Client: The target is a ribosomal protein eL8/eL30/eS12/Gadd45 domain-containing protein from Eubacteriales: MRPDKVLSMIGIAARAGSIASGEFSTEKAVKGGKACLVILAKDASQNTRKHFSDMCGYRHIPLYEYADKKQLGNCIGKECRASMAVTDQNLAGAIVKKLTETEQLNNGGNR

The starting design is a 79-residue minibinder: MSYKELKNKLLKLLKEDKDEEILKELEKQNAEMAKILLRAIVDIAVDHPDEGSPFFKRLIRRLKRMMKIAKEIERKENQ

In silico complex, binder last:
């Protein structure tokens, strides 16, 4: 099986202790200055989208929508997750670089 | 040195269990090179098919060590 490379990187970041997942933990990481990247599931609620878009925009934290709640949860060994924060700057950078490579292939948009 | 060459050299050192050489080399780097080395080890981990293997578990342990060193380099450069 050829796993999704972005999800694999998120899983590696989780194994390295650099993922805060779930709305409460993601928000805490953002407000506490620990979040270097926020990832939202594409099937996250509109309220969740607006909440994190505003929060990350104000703080200039990169925000990407990727995969769905089941995929995001599964790649870190958990149930569904609508949101997560990457809390290491270097791992966040590696994930963003892979995300933008994927976006180029899919002619994807930025936020 | 190209990114591909760097990644292959790093993979060889990791397979030969030469952790001290990798860490010593990282400690000599600036923040930009530290980011490149961390990306390379993440790419190696993504490409490894057996996440339960002893090699993969060592790779994650090494990644954690390298992350701490890189963070210290970045801290010193931002002072």
């Amino acid at each position: 099986m050829r796993p999704d490379k972005v999800l694999s990187m998120i899983g590696i970041a989780a194994r390295a202790g650099s993922i805060a997942s779930g709305e409460f933990s993601t928000e805490k990481a953002v407000k506490g200055g620990k979040a270097c990247l926020v990832i939202l599931a594409k099937d996250a609620s509109q309220n969740t989208r607006k909440h994190f878009s505003d929060m990350c925009g104000y703080r200039h934290i990169p925000l990407y929508e990727y995969a769905d709640k089941k995929q995001l949860g599964n790649c870190i060994g958990k149930e569904c997750r609508a949101s997560m924060a990457v809390t290491d700057q270097n791992l966040a950078g590696a994930i963003v670089k892979k995300l933008t490579e994927t976006e180029q292939l899919n002619n994807g948009g930025n936020r | 040195m190209s990114y591909k060459e760097l990644k292959n050299k790093l993979l060889k050192l990791l397979k030969e269990d030469k952790d001290e050489e990798i860490l010593k080399e990282l400690e000599k780097q600036n923040a930009e090179m530290a980011k490149i080395l961390l990306r390379a080890i993440v790419d190696i981990a993504v490409d490894h098919p057996d996440e339960g293997s002893p090699f993969f578990k060592r790779l994650i342990r090494r990644l954690k060590r390298m992350m701490k060193i890189a963070k210290e380099i970045e801290r010193k450069e931002n002072q």

Where do they meet?

Consultant: The binder's third and fourth helices lie against a mostly helical site. One part includes target K5, S8, M9, I12, R15 and A16, and the other runs from target D88 through N90 and L91 to E101. All structures and effects described here come from a computer model, not from measurement.

Client: What's the likely effect of K35→R in the binder's third helix?

Consultant: Likely no real change. K35 only grazes target Q89 and N90, while arginine rests against N90 and preserves the positive charge. The closer contact brings no clear benefit, so K35 stays.

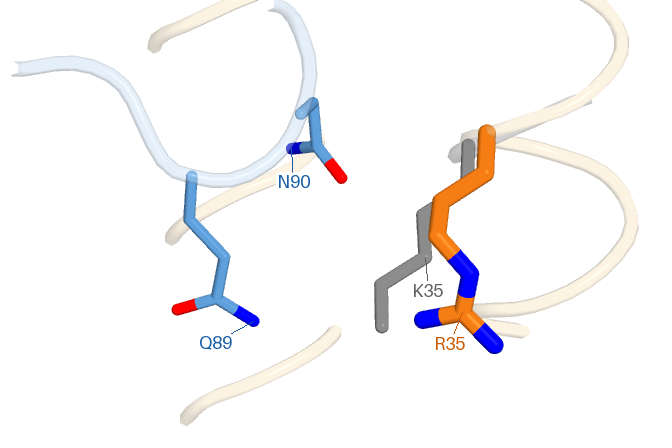
Binder K35→R beside target Q89 and N90, with the old side chain in gray, the new one in orange and target residues in blue. Here and below, any dashes link polar atoms that lie close in one sampled model; the text follows the consensus of the predictions, so the two can differ.

Client: Does A45→W, in the same helix, reduce how well the binder holds onto the target?

Consultant: Yes, the predicted hold is greatly reduced. A45 sits against target I12, and with tryptophan the model finds no reliable placement for the binder. The bulky ring probably cannot fit where a methyl group does. The starting design remains the best so far.

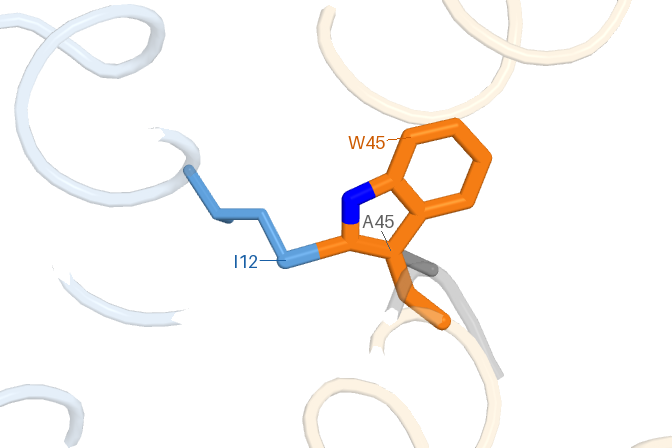
Binder A45→W beside target I12.

Client: Tell me if L38→I together with R39→Y, both in the third helix, compromises binding.

Consultant: It doesn't; the pair strengthens predicted binding. Binder residue 38 touches target N90 either way. R39 forms a salt bridge with target E101, but also lies near the like charges of target K97 and K98. Tyrosine gives up the bridge and settles against target G93, A94 and K97. Less repulsion and broader packing may explain the gain, though neither mutation is tested alone. Both carry forward in the best design so far.

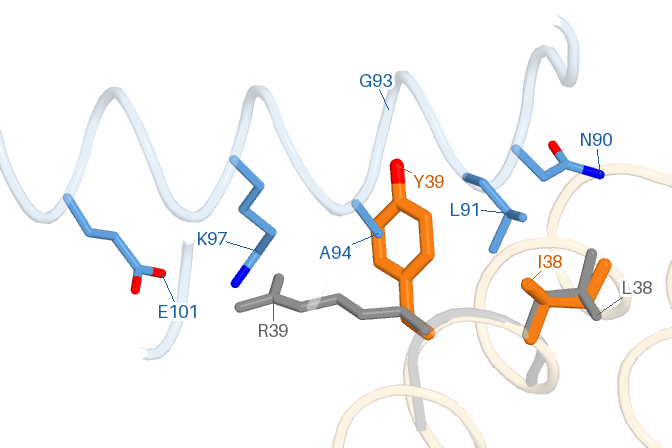
Binder L38→I and R39→Y near target N90, G93, A94, K97 and E101.

Client: What's the likely effect of following that with Y39→T?

Consultant: Likely little change from the best design so far. Threonine keeps the contact with target A94 but does not reach G93 or K97. The aromatic ring therefore seems dispensable, and being uncharged may matter more here. Y39 is retained.

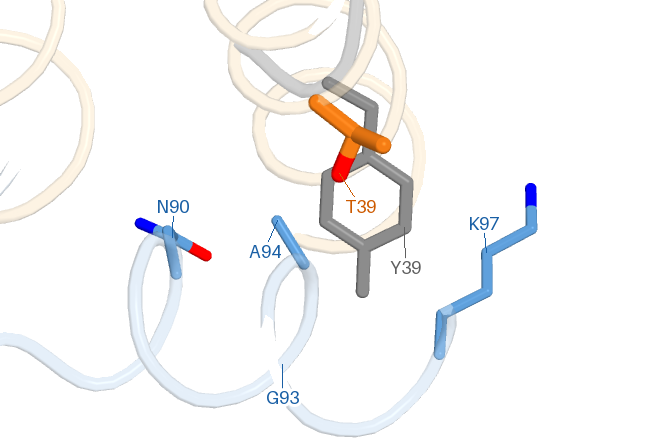
Binder Y39→T near target N90, G93, A94 and K97.

Client: Does M67→Y, in the fourth helix, loosen the binder's hold?

Consultant: Yes, the modelled hold is far weaker. M67 nestles among target A16, D88 and L91, spanning both parts of the site. The tyrosine design has no dependable bound arrangement, perhaps because a rigid ring cannot follow a space that flexible methionine fills. M67 stays.

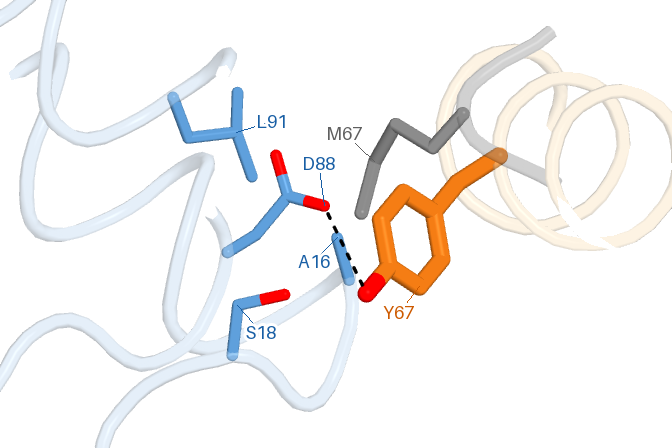
Binder M67→Y near target A16, S18, D88 and L91.

Client: Tell me if V42→I in the third helix, with K71→S in the fourth, compromises binding.

Consultant: Yes, predicted binding is badly compromised. Isoleucine keeps valine's contact with target M9 and adds L91. Serine, however, loses the salt bridge from K71 to target D88 and only brushes N90. Binder Y39 shifts its contacts too, and binder E74 moves its hydrogen bond from target N90 to Q89. The lost bridge or crowding by isoleucine could be responsible, and this design cannot separate them. Neither mutation is kept.

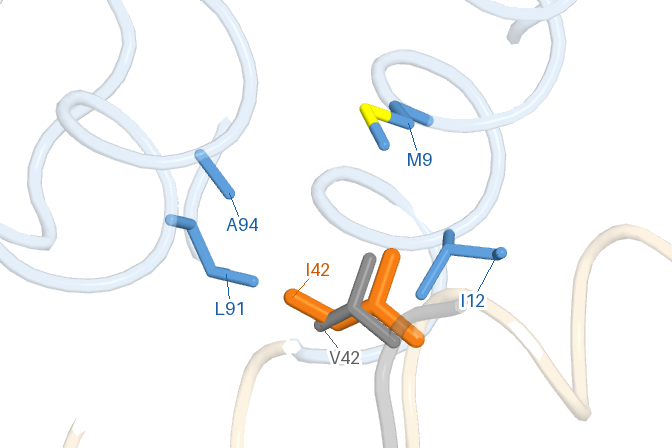
Binder V42→I near target M9, I12, L91 and A94.

Client: What's the likely effect of L63→G in the fourth helix?

Consultant: Likely a large loss in binding. L63 makes a hydrophobic contact with target L91, and without that side chain the binder's position becomes uncertain. Glycine probably leaves a cavity and may also destabilize the helix, so leucine remains.

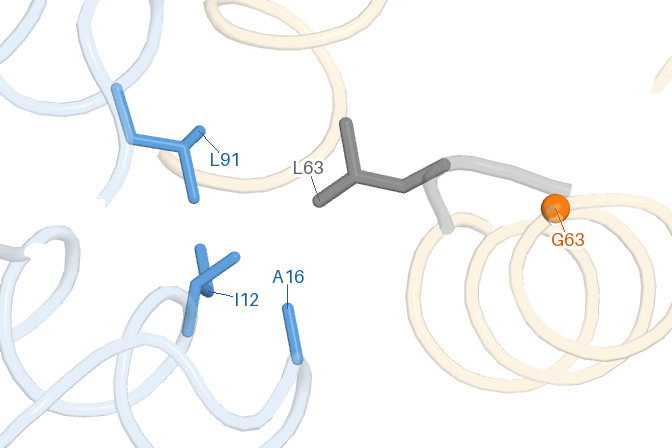
Binder L63→G, overlaid on the earlier design's pose, near target I12, A16 and L91.

Client: Does F56→L, also in the fourth helix, weaken the hold?

Consultant: No, the predicted hold is essentially unaffected. Either side chain lies against target R15, suggesting that an aromatic ring is not required. Elsewhere, binder E51 loses its salt bridge to R15, while binder V46 and H48 gain backbone hydrogen bonds to target R2. With no net advantage, F56 stays.

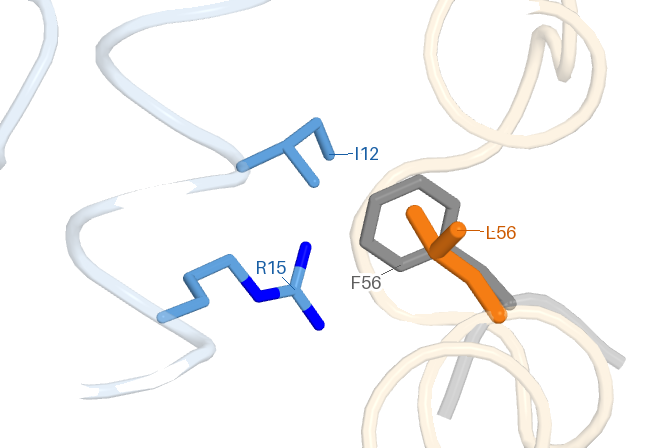
Binder F56→L beside target I12 and R15.

Client: Tell me if L63→Y compromises binding.

Consultant: Yes, binding is expected to suffer severely. Whereas leucine meets target L91, tyrosine yields no trustworthy complex from which to read contacts. Its larger ring and polar hydroxyl may be hard to accommodate on this hydrophobic patch. The mutation is dropped.

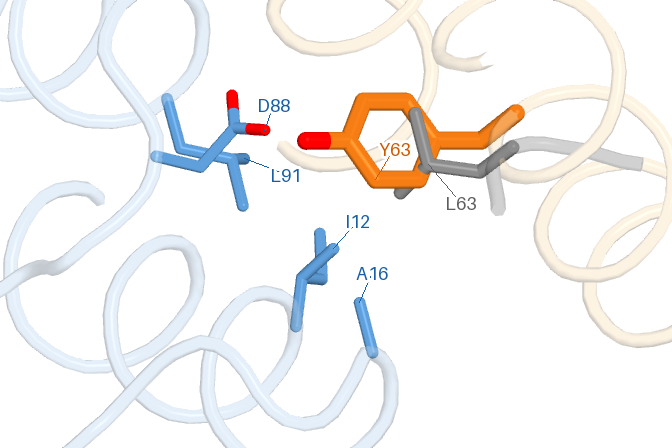
Binder L63→Y near target I12, A16, D88 and L91.

Client: What's the likely effect of V46→G in the third helix plus I60→K in the fourth?

Consultant: Likely a steep loss in binding. In the best design so far, V46 covers target K5, S8, M9 and I12, and I60 leans on target R15. With both mutations, the binder cannot be placed with confidence. Glycine removes a broadly packed side chain, and lysine would put a positive charge near R15. Either could do the damage, and neither carries forward.

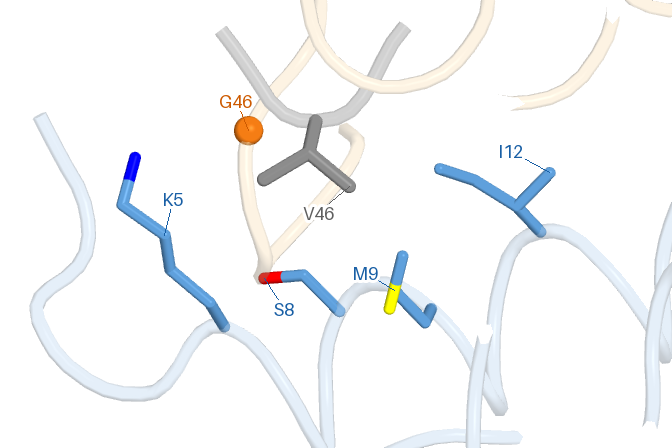
Binder V46→G, overlaid on the earlier design's pose, near target K5, S8, M9 and I12.

Client: Does M67→R reduce the binder's grip?

Consultant: Yes, the computed grip is sharply reduced. Arginine still touches target D88 and L91, and it adds a salt bridge to D88 and hydrogen bonds to S18 and the A16 backbone. Binder D47 loses its bridge to target K5. These contacts do not readily explain so large a loss, though partly burying a charge may cost more than the new bonds repay. M67 is kept.

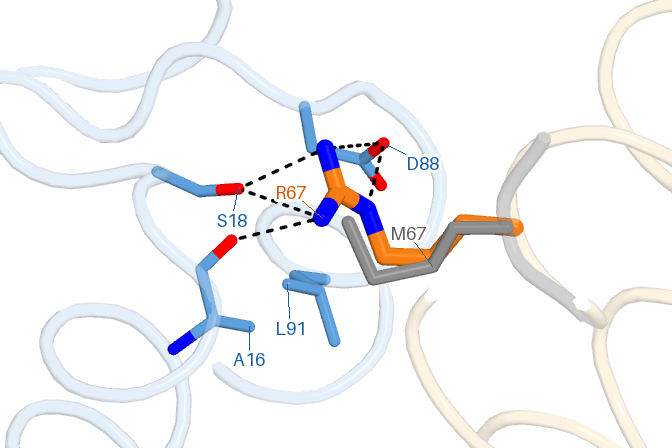
Binder M67→R near target A16, S18, D88 and L91.

Client: Tell me if L63→F compromises binding.

Consultant: Yes, predicted binding falls a long way. Phenylalanine reaches target I12 and A16 as well as L91, but binder M67 loses contact with A16, binder E74 loses its hydrogen bond to target N90, and binder Y39 shifts. The ring may be wedging the surfaces apart. Since glycine and tyrosine also fare poorly, the position seems to suit leucine's size and shape, and L63 stays.

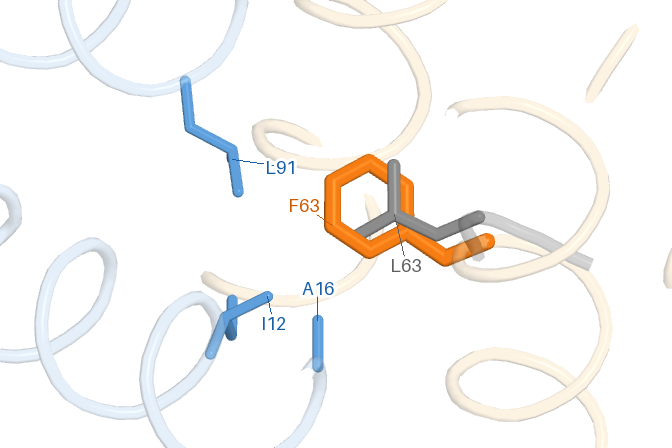
Binder L63→F near target I12, A16 and L91.

Client: What's the likely effect of K57→L in the fourth helix?

Consultant: Likely no meaningful change. Neither side chain makes lasting contact with the target. Binder Y39 trades target G93 for contact with M9 and a hydrogen bond to K98, with no evident benefit, so K57 remains.

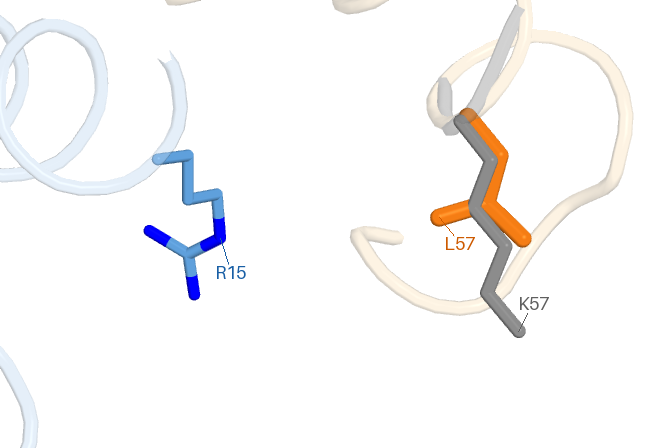
Binder K57→L shown with target R15.

Client: Does D17→G, in a binder loop, weaken the hold?

Consultant: No, the predicted hold becomes firmer. Neither residue touches the target consistently, so contacts do not explain the gain. Glycine may let the loop turn more comfortably, but that is conjecture. This becomes the best design so far, with D17→G joining L38→I and R39→Y.

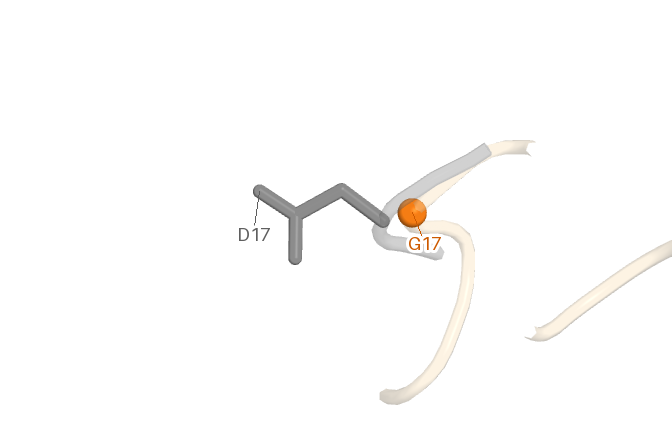
Binder D17→G, with no target residue close enough to show.

Client: Tell me if A45→G compromises binding.

Consultant: It doesn't; modelled binding improves. In the best design so far, A45 rests on target I12 and makes a backbone hydrogen bond to target R2. Glycine lacks that bond and only skims I12, and the salt bridge from binder D47 to target K5 disappears. Those losses cannot account for a gain. Taken with the tryptophan result, it suggests that the helix needs very little bulk here. A45→G carries forward.

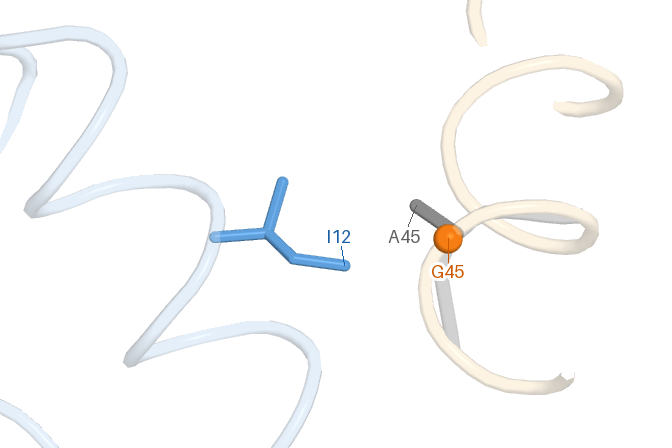
Binder A45→G beside target I12.

Client: What's the likely effect of K64→R in the fourth helix?

Consultant: Likely about the same binding. Arginine retains lysine's contact with target A16 and adds a hydrogen bond to the backbone of target R15. That bond may simply replace one made with water. K64 stays.

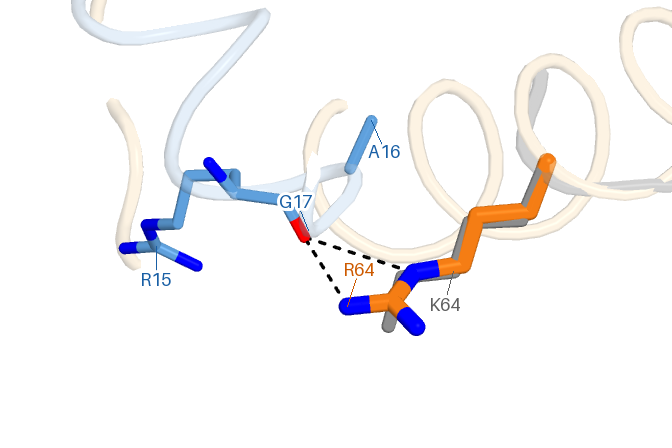
Binder K64→R near target R15, A16 and G17.

Client: Which design comes out best overall?

Consultant: The one carrying D17→G, L38→I, R39→Y and A45→G. It is predicted to bind far better than the start, and its interface is modelled with confidence. Its sequence is: MSYKELKNKLLKLLKEGKDEEILKELEKQNAEMAKILIYAIVDIGVDHPDEGSPFFKRLIRRLKRMMKIAKEIERKENQ

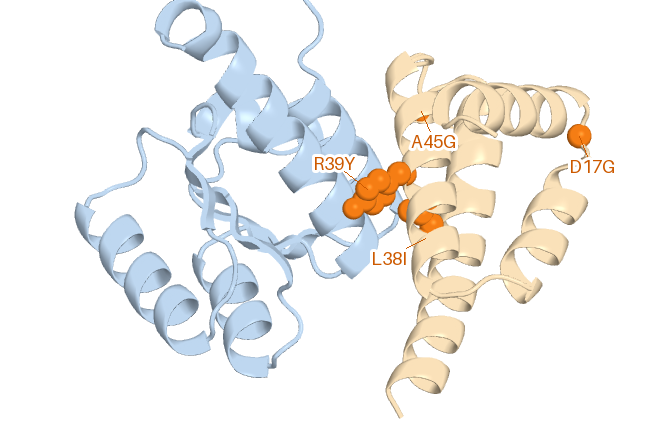
The final complex, with the target in pale blue, the binder in pale orange and side chains that differ from the start as orange spheres.

Client: What does this target want from a binder?

Consultant: The predictions favor a closely fitted hydrophobic center: binder L63 against target L91, M67 among target A16, D88 and L91, and V42 and V46 over target M9. The evidence is clearest for leucine at 63 and methionine at 67, since the valines change only alongside other mutations. Binder position 45 does best with glycine, as does loop position 17, away from the interface.

Around that center, the favored design pairs I38 with an uncharged residue at 39, where tyrosine and threonine do similarly. Binder F56 and I60 supply nonpolar contact with target R15, and leucine also serves at 56. Salt bridges join binder E51 to target R15 and binder K71 to target D88, and binder E74 hydrogen-bonds to target N90, though none is tested alone.

The predictions argue against aromatic rings or glycine at 63, tyrosine or arginine at 67, tryptophan at 45, and the pairs V42→I with K71→S and V46→G with I60→K. At the center of this site, they favor side chains that fit over those that merely add contacts.